Mutating a nanobody against a Microbacterium copper chaperone

The target was a copper chaperone from Microbacterium sp., possibly a single domain of it: MTVQTYTVEGMTCGHCAAAVSREVGAIPGVVEARVDVSAKTLEIDTTTAVGDDRVGAAVAEAGYTLVGRA

The starting binder was a 120-residue nanobody: DVQLVESGGGLVQPGGSLRLSCAASGDGLILLRGGWYRQAPGKQRELVATIDYRGRIDYADSVKGRFTISRDNAKNTVYLQMNSLRPEDTAVYYCNAEYESDSSRYYLYWGQGTLVTVSS

Here is the predicted structure of the unmutated complex.
């Protein structure tokens, strides 16, 4: 189990968090996603490490921006 | 920590019924959306059904009229009633649930899966 933590810009409300978690949770290997809107963080637990570019693409699909690793 | 525990899978004959349950093991979470997905060998995981906190429901076309999703908020549990089962329904069924804790923290969890086999 690997934990990967990121900063995401643009999340200002609860449905933003739901959209991000849903897109990221669809990535193969992700078993859990945790979003904190006030901290602007996304954490994922994975069975196999997931590339940062793939996480960034999922965040972009949700309409927000992956800044980088936190 | 929270775990989603699926149950109710098994071997059943075509035309039979099964009821899947998905229960969270933790307290203090509010279920925002629950769903069932399935994955057959060699295929991508596909959506079966979802239900949100307002009671809005969506089904895959392949299961409409045969499967019913429901939820019990008091038990923090999501159910999938599967009727008129076909061999094509054979798959590992995964529960997926989204929760809110505090006003700023949101969680998405996947269960480990429960096998449903429809065969004579």
């Amino acid at each position: 189990m690997t934990v990967q933590t990121y900063t995401v810009e643009g999340m200002t409300c609860g449905h933003c968090a739901a959209a991000v978690s849903r897109e990221v949770g669809a990535i193969p290997g992700v078993v859990e996603a945790r979003v904190d809107v006030s901290a602007k963080t996304l954490e994922i637990d994975t069975t196999t490490a997931v590339g940062d570019d793939r996480v960034g693409a999922a965040v972009a699909e949700a309409g927000y921006t992956l800044v980088g690793r936190a | 920590d929270v775990q989603l525990v699926e149950s109710g899978g098994g071997l059943v004959q075509p035309g039979g019924s099964l009821r899947l349950s998905c229960a969270a093991s933790g307290d203090g979470l509010i279920l925002l959306r629950g769903g069932w997905y399935r994955q057959a060998p060699g295929k991508q995981r596909e959506l079966v059904a979802t239900i949100d906190y307002r009671g809005r429901i969506d089904y895959a076309d392949s299961v409409k009229g045969r499967f019913t999703i429901s939820r019990d908020n008091a038990k923090n549990t999501v159910y999938l009633q599967m009727n008129s089962l076909r061999p094509e329904d054979t798959a590992v069924y995964y529960c997926n649930a989204e929760y809110e804790s505090d006003s700023s923290r949101y969680y998405l969890y996947w269960g480990q899966g429960t096998l449903v086999t429809v065969s004579s």

Residues are numbered sequentially along each chain, not by an antibody scheme. All structures and effects on binding here were computed rather than measured, and are presumably reasonable guesses.

The nanobody laid CDR3 along a target strand, with backbone hydrogen bonds from its Ser104, Tyr106, Leu108 and framework Trp110 to target Val37, Val35, Ala33 and Val31, respectively. It also met a target helix, where binder Glu98 and Arg33 (CDR1) approached target Arg22. Each trial mutated the parent sequence, meaning the best design so far, and was compared with it.

Trial 1. Tyr107→Leu, Leu108→Thr and Tyr109→Asp changed CDR3 residues that had rested against target Arg34, Ser21 and Glu32, respectively. Carrying them, the binder was predicted to interact far more weakly than the parent sequence. No reliable pose emerged. Smaller side chains and an acid beside target Glu32 were both plausible, inseparable causes.

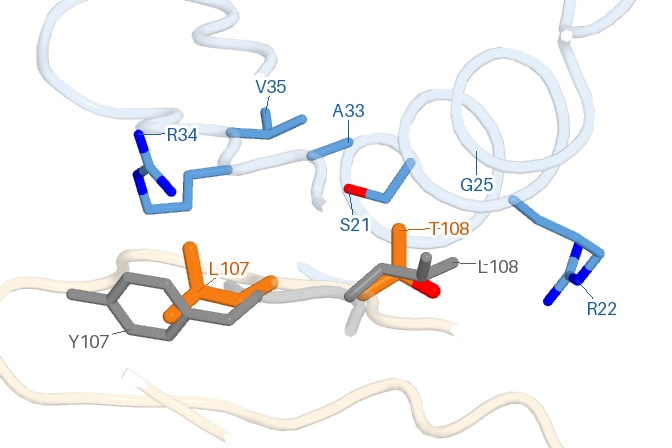
Leu108→Thr and Tyr107→Leu near target Ser21, Ala33 and Arg34, with old side chains gray, new ones orange and target residues blue. Throughout, dashed lines are the polar contacts of just the one model drawn; only those that persist from model to model count as bonds in the text.

Trial 2. Arg33→Trp, Ser104→Leu and Tyr109→Lys replaced residues touching target Arg22, Ser38 and Glu32, respectively. With them, predicted affinity fell. Trp33 still met target Arg22, and Lys109 formed a salt bridge with target Glu32, but position 104 lost its hydrogen bond to target Ser38. The salt bridges from binder Glu98 and Arg105 also vanished, and these losses may have outweighed the gains.

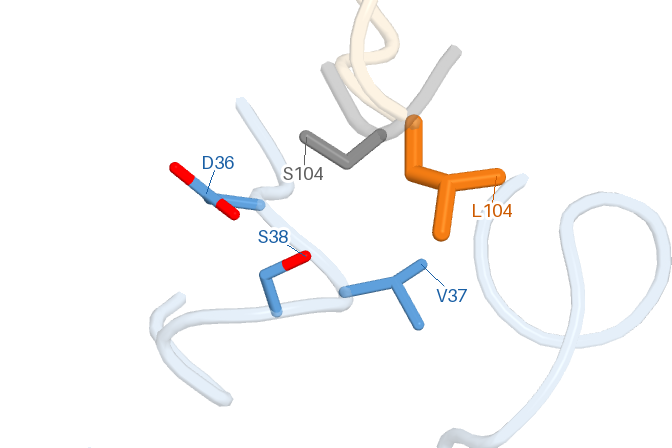
Ser104→Leu beside target Asp36, Val37 and Ser38.

Trial 3. Arg105→Tyr altered the CDR3 residue that formed a salt bridge with target Asp36. Versus the parent sequence, it was predicted to bind worse. The tyrosine lay against that aspartate and hydrogen-bonded to it, suggesting that a neutral partner could not fully replace a positive one.

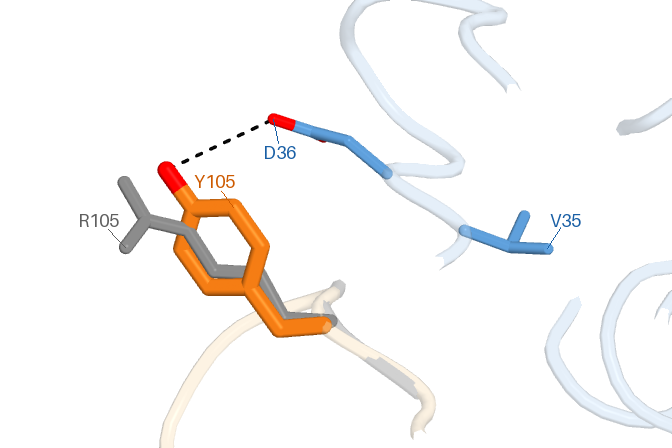
Arg105→Tyr beside target Val35 and Asp36.

Trial 4. Arg33→Gln removed a like charge beside target Arg22, while Tyr106→Arg replaced a ring nestled against target Gly14, Ala17 and Val37. Carrying both, the binder formed a far weaker modelled interaction, with no dependable placement. A charge seemed ill suited to that nonpolar patch, but either mutation could have been responsible.

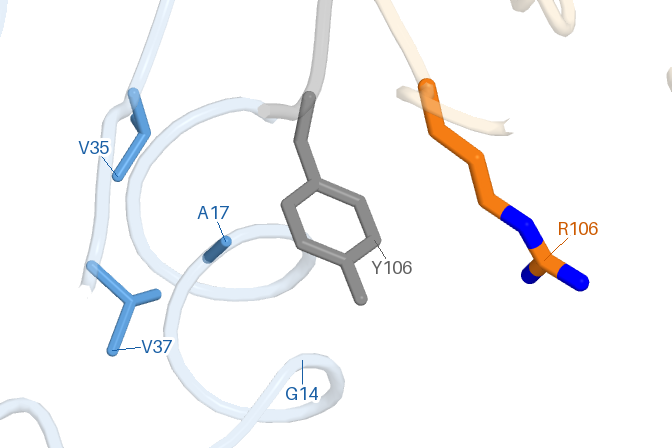
Tyr106→Arg among target Gly14, Ala17, Val35 and Val37.

Trial 5. Arg33→His and Tyr106→His put small, polar rings at the same two sites. With them, expected affinity fell sharply, and the binder's position became uncertain. Histidine might have covered the nonpolar patch less well than tyrosine, though the mutation at position 33 again confounded the comparison.

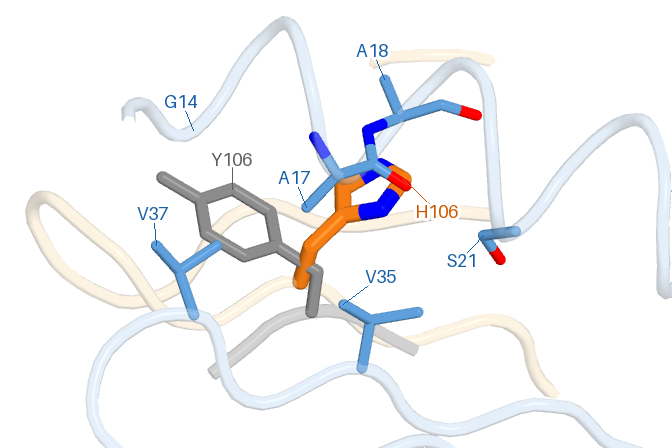
Tyr106→His near target Gly14, Ala17 and Val37.

Trial 6. Arg33→Gln was tested alone, changing the side chain that lay against target Arg22 despite their shared charge. Versus the parent sequence, it was predicted to bind far worse, without a trustworthy pose. Removing a like charge was therefore not enough to help, for reasons the contacts left unclear. This mutation could have accounted for trial 4 by itself.

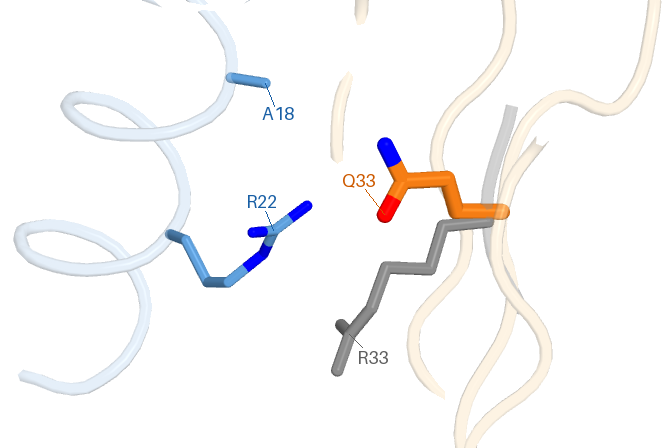
Arg33→Gln near target Ala18 and Arg22, with the variant laid onto the earlier design's pose.

Trial 7. Leu108→Ser shortened a side chain that reached target Ser21 on the helix while its backbone paired with target Ala33. Carrying it, the binder had a far weaker computed interaction and no convincing pose. Together with the threonine in trial 1, this suggested that the position needed length to span the gap from strand to helix.

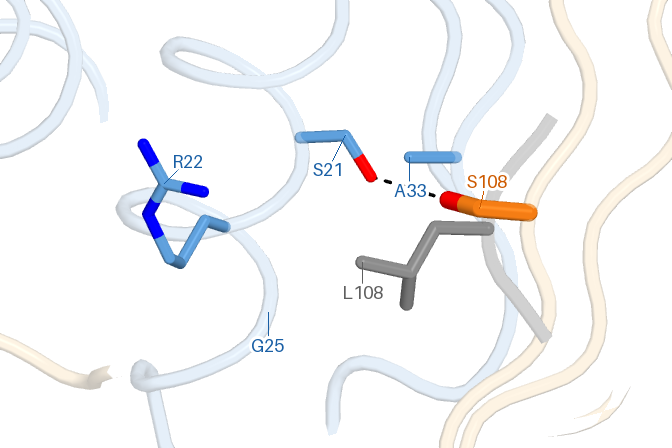
Leu108→Ser near target Ser21, Arg22, Gly25 and Ala33.

Trial 8. Glu98→Gln, Ser104→Thr and Tyr106→Phe altered CDR3 residues that had, in turn, a salt bridge to target Arg22, a hydrogen bond to target Ser38 and a seat on the nonpolar patch. With them, predicted affinity dropped steeply. No pose was dependable, and no single cause could be assigned, conservative though each mutation looked.

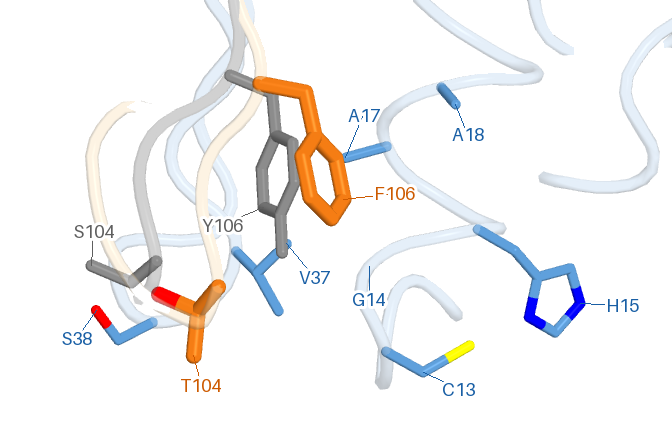
Tyr106→Phe and Ser104→Thr near target Gly14, Ala17, Val37 and Ser38, with the variant laid onto the earlier design's pose.

Trial 9. Tyr109→Met replaced the ring lying against target Glu32. Versus the parent sequence, it was predicted to bind better, and it was carried forward. Methionine kept that contact, while binder Glu98 and Leu108 gained packing against target Arg22. The flexible side chain may have let CDR3 settle closer to the helix.

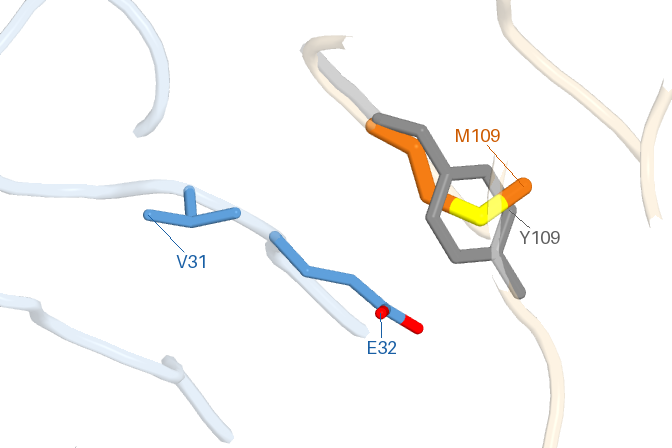
Tyr109→Met beside target Val31 and Glu32.

Trial 10. Ser104→Thr and Leu108→Arg changed the residue beside target Val37 and Ser38 and the one against target Ser21 and Arg22. Carrying them, the binder was expected to interact far more weakly, and it found no reliable pose. Threonine's branch may have crowded its site, or the new arginine may have been repelled by target Arg22 with binder Arg33 also nearby.

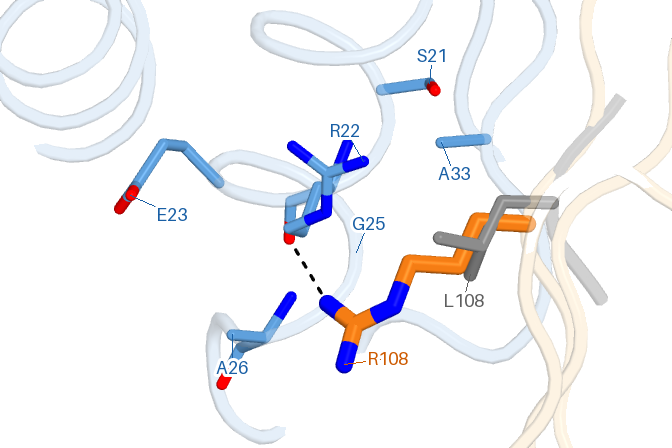
Leu108→Arg near target Ser21, Arg22 and Ala33.

Trial 11. Arg33→Asp, Tyr107→Val and Leu108→Arg replaced residues facing, in turn, target Arg22, Arg34 and the Ser21–Arg22 pair. With them, predicted affinity rose, and all three entered the parent sequence. Asp33 formed a salt bridge with target Arg22, while binder Glu98 gave up its own and moved to target Ala18 and Ser21. Val107 touched target Glu32 and Arg34, and Arg108 retained the helix packing and hydrogen-bonded to target Ser21. The new acid may have made Arg108's charge tolerable, although no mutation was isolated and trial 10 had also included Ser104→Thr.

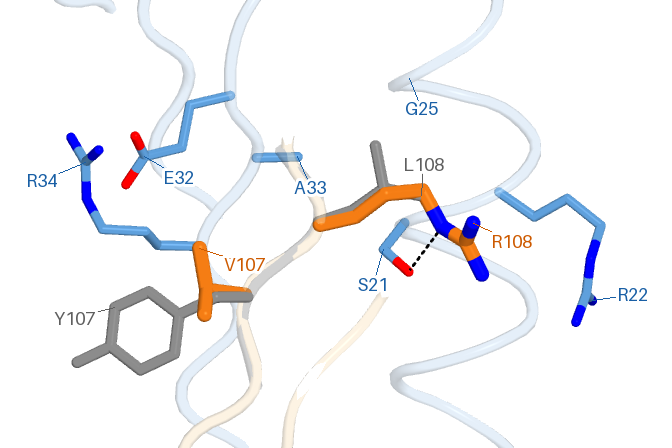
Leu108→Arg and Tyr107→Val near target Ser21, Arg22, Glu32 and Arg34.

Trial 12. Ser104→Arg, Arg105→Asp and Val107→Glu changed a serine now hydrogen-bonded to target Asp36 and Ser38, an arginine paired with target Asp36, and a valine against target Glu32 and Arg34. Versus the parent sequence, the variant was predicted to bind far worse, with its placement unresolved. Acids facing the target's acids probably contributed, as might the bulk at position 104.

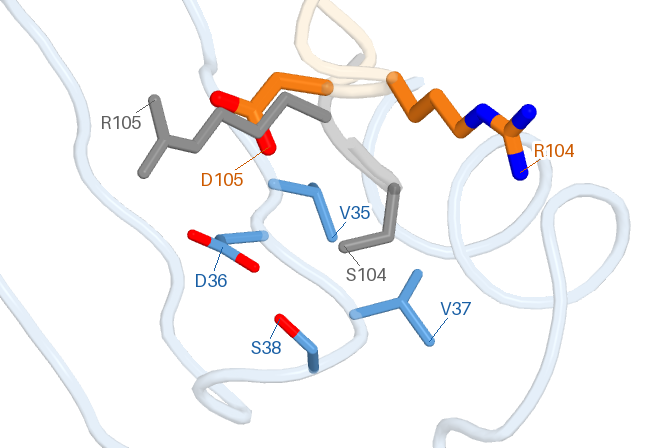
Ser104→Arg and Arg105→Asp near target Asp36, Val37 and Ser38, with the variant laid onto the earlier design's pose.

Trial 13. Tyr53→Ser changed a CDR2 residue with no consistent target contact, and Glu98→Leu changed one that touched target Ala18 and hydrogen-bonded to target Ser21. Carrying both, the binder formed a stronger predicted interaction, and both were kept. Leu98 rested on target Ala18, while binder Ser104 traded its hydrogen bond to target Ser38 for packing. A nonpolar side chain plausibly suited the alanine better than an acid that had lost its salt bridge. Ser53 remained out of steady contact, but an indirect contribution could not be excluded.

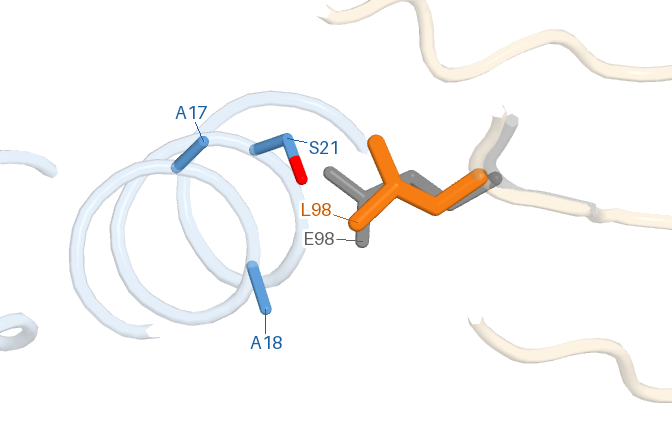
Glu98→Leu beside target Ala17, Ala18 and Ser21.

Trial 14. Ser104→Leu, this time alone, replaced the serine that hydrogen-bonded to target Asp36 and touched target Ser38. With it, modelled affinity fell. Leucine kept the backbone bond to target Val37 and leaned against that residue, but lost the other contacts. As trial 2 had hinted, this polar site seemed to prefer a small hydroxyl-bearing side chain to added hydrophobic bulk.

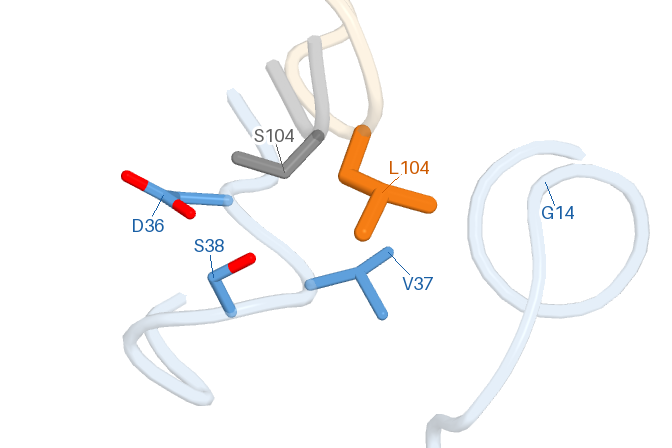
Ser104→Leu near target Asp36, Val37 and Ser38.

Trial 15. Leu98→Tyr enlarged the side chain resting on target Ala18. Versus the parent sequence, it was predicted to bind about equally well, so leucine stayed. Tyrosine spread across target Ala17, Ala18 and Ser21 and hydrogen-bonded to the backbone of target Gly14 and Ala18. Why these extra contacts brought no gain was unclear.

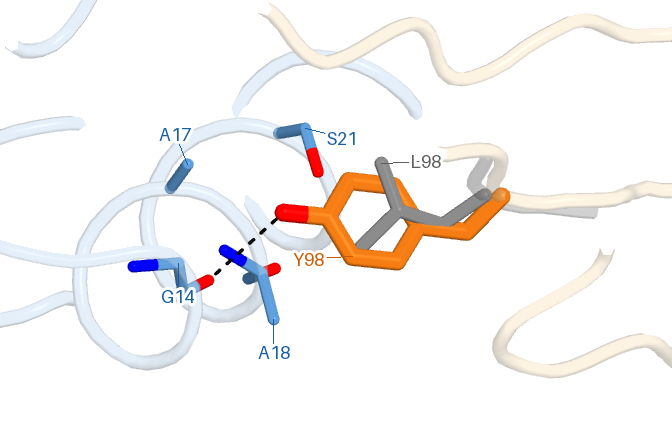
Leu98→Tyr against target Gly14, Ala17, Ala18 and Ser21.

Trial 16. Leu98→Thr shortened the residue on target Ala18, and Tyr106→Phe removed the hydroxyl from the ring against target Gly14, Ala17 and Val37. Carrying them, the binder had a far weaker predicted interaction. Phe106 kept the tyrosine's contacts, whereas Thr98 left target Ala18 and only grazed target Ser21 and Arg22. Binder Arg108 also lost its hydrogen bond to target Ser21. Reduced helix coverage was a likely cause, but Phe106 could not be cleared, having also featured in trial 8.

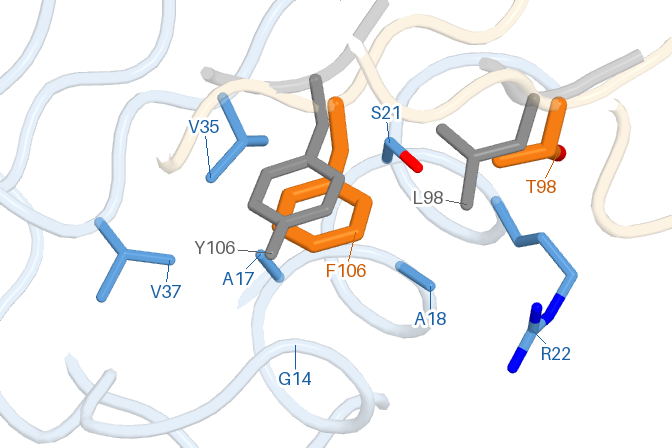
Tyr106→Phe and Leu98→Thr near target Gly14, Ala17, Ala18, Ser21 and Val37.

The best design was that of trial 13, carrying Arg33→Asp, Tyr53→Ser, Glu98→Leu, Tyr107→Val, Leu108→Arg and Tyr109→Met. It had a confidently modelled interface and was predicted to bind far better than the starting nanobody.

Its sequence was: DVQLVESGGGLVQPGGSLRLSCAASGDGLILLDGGWYRQAPGKQRELVATIDSRGRIDYADSVKGRFTISRDNAKNTVYLQMNSLRPEDTAVYYCNALYESDSSRYVRMWGQGTLVTVSS

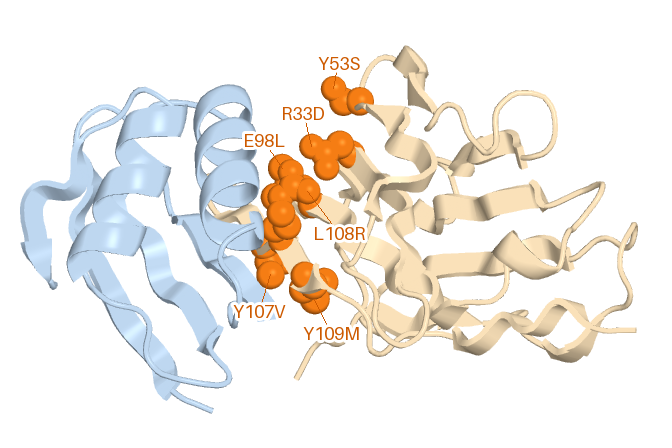
The whole final complex, with the target pale blue, the binder pale orange and side chains that differ from the start as orange spheres.

The predictions favored a binder whose residues 104 to 110 paired with the target's strand while side chains covered the adjoining helix. Along the strand, they favored small, polar Ser104 and positive Arg105 near target Asp36, Val107 between target Glu32 and Arg34, and flexible Met109 against target Glu32. Tyr106 covered target Gly14, Ala17 and Val37, though it was never mutated alone, and Trp110, against target Val31, was never varied.

At the helix, the predictions favored leucine or tyrosine at binder position 98 over target Ala18, and a long side chain at 108 reaching target Ser21. Arginine served there in company with binder Asp33, the salt-bridge partner of target Arg22. They disfavored glutamine at 33, leucine at 104, tyrosine at 105 and serine at 108. On the weaker evidence of combined mutations, they also argued against threonine at 98, 104 or 108, and against acids facing target Glu32 or Asp36.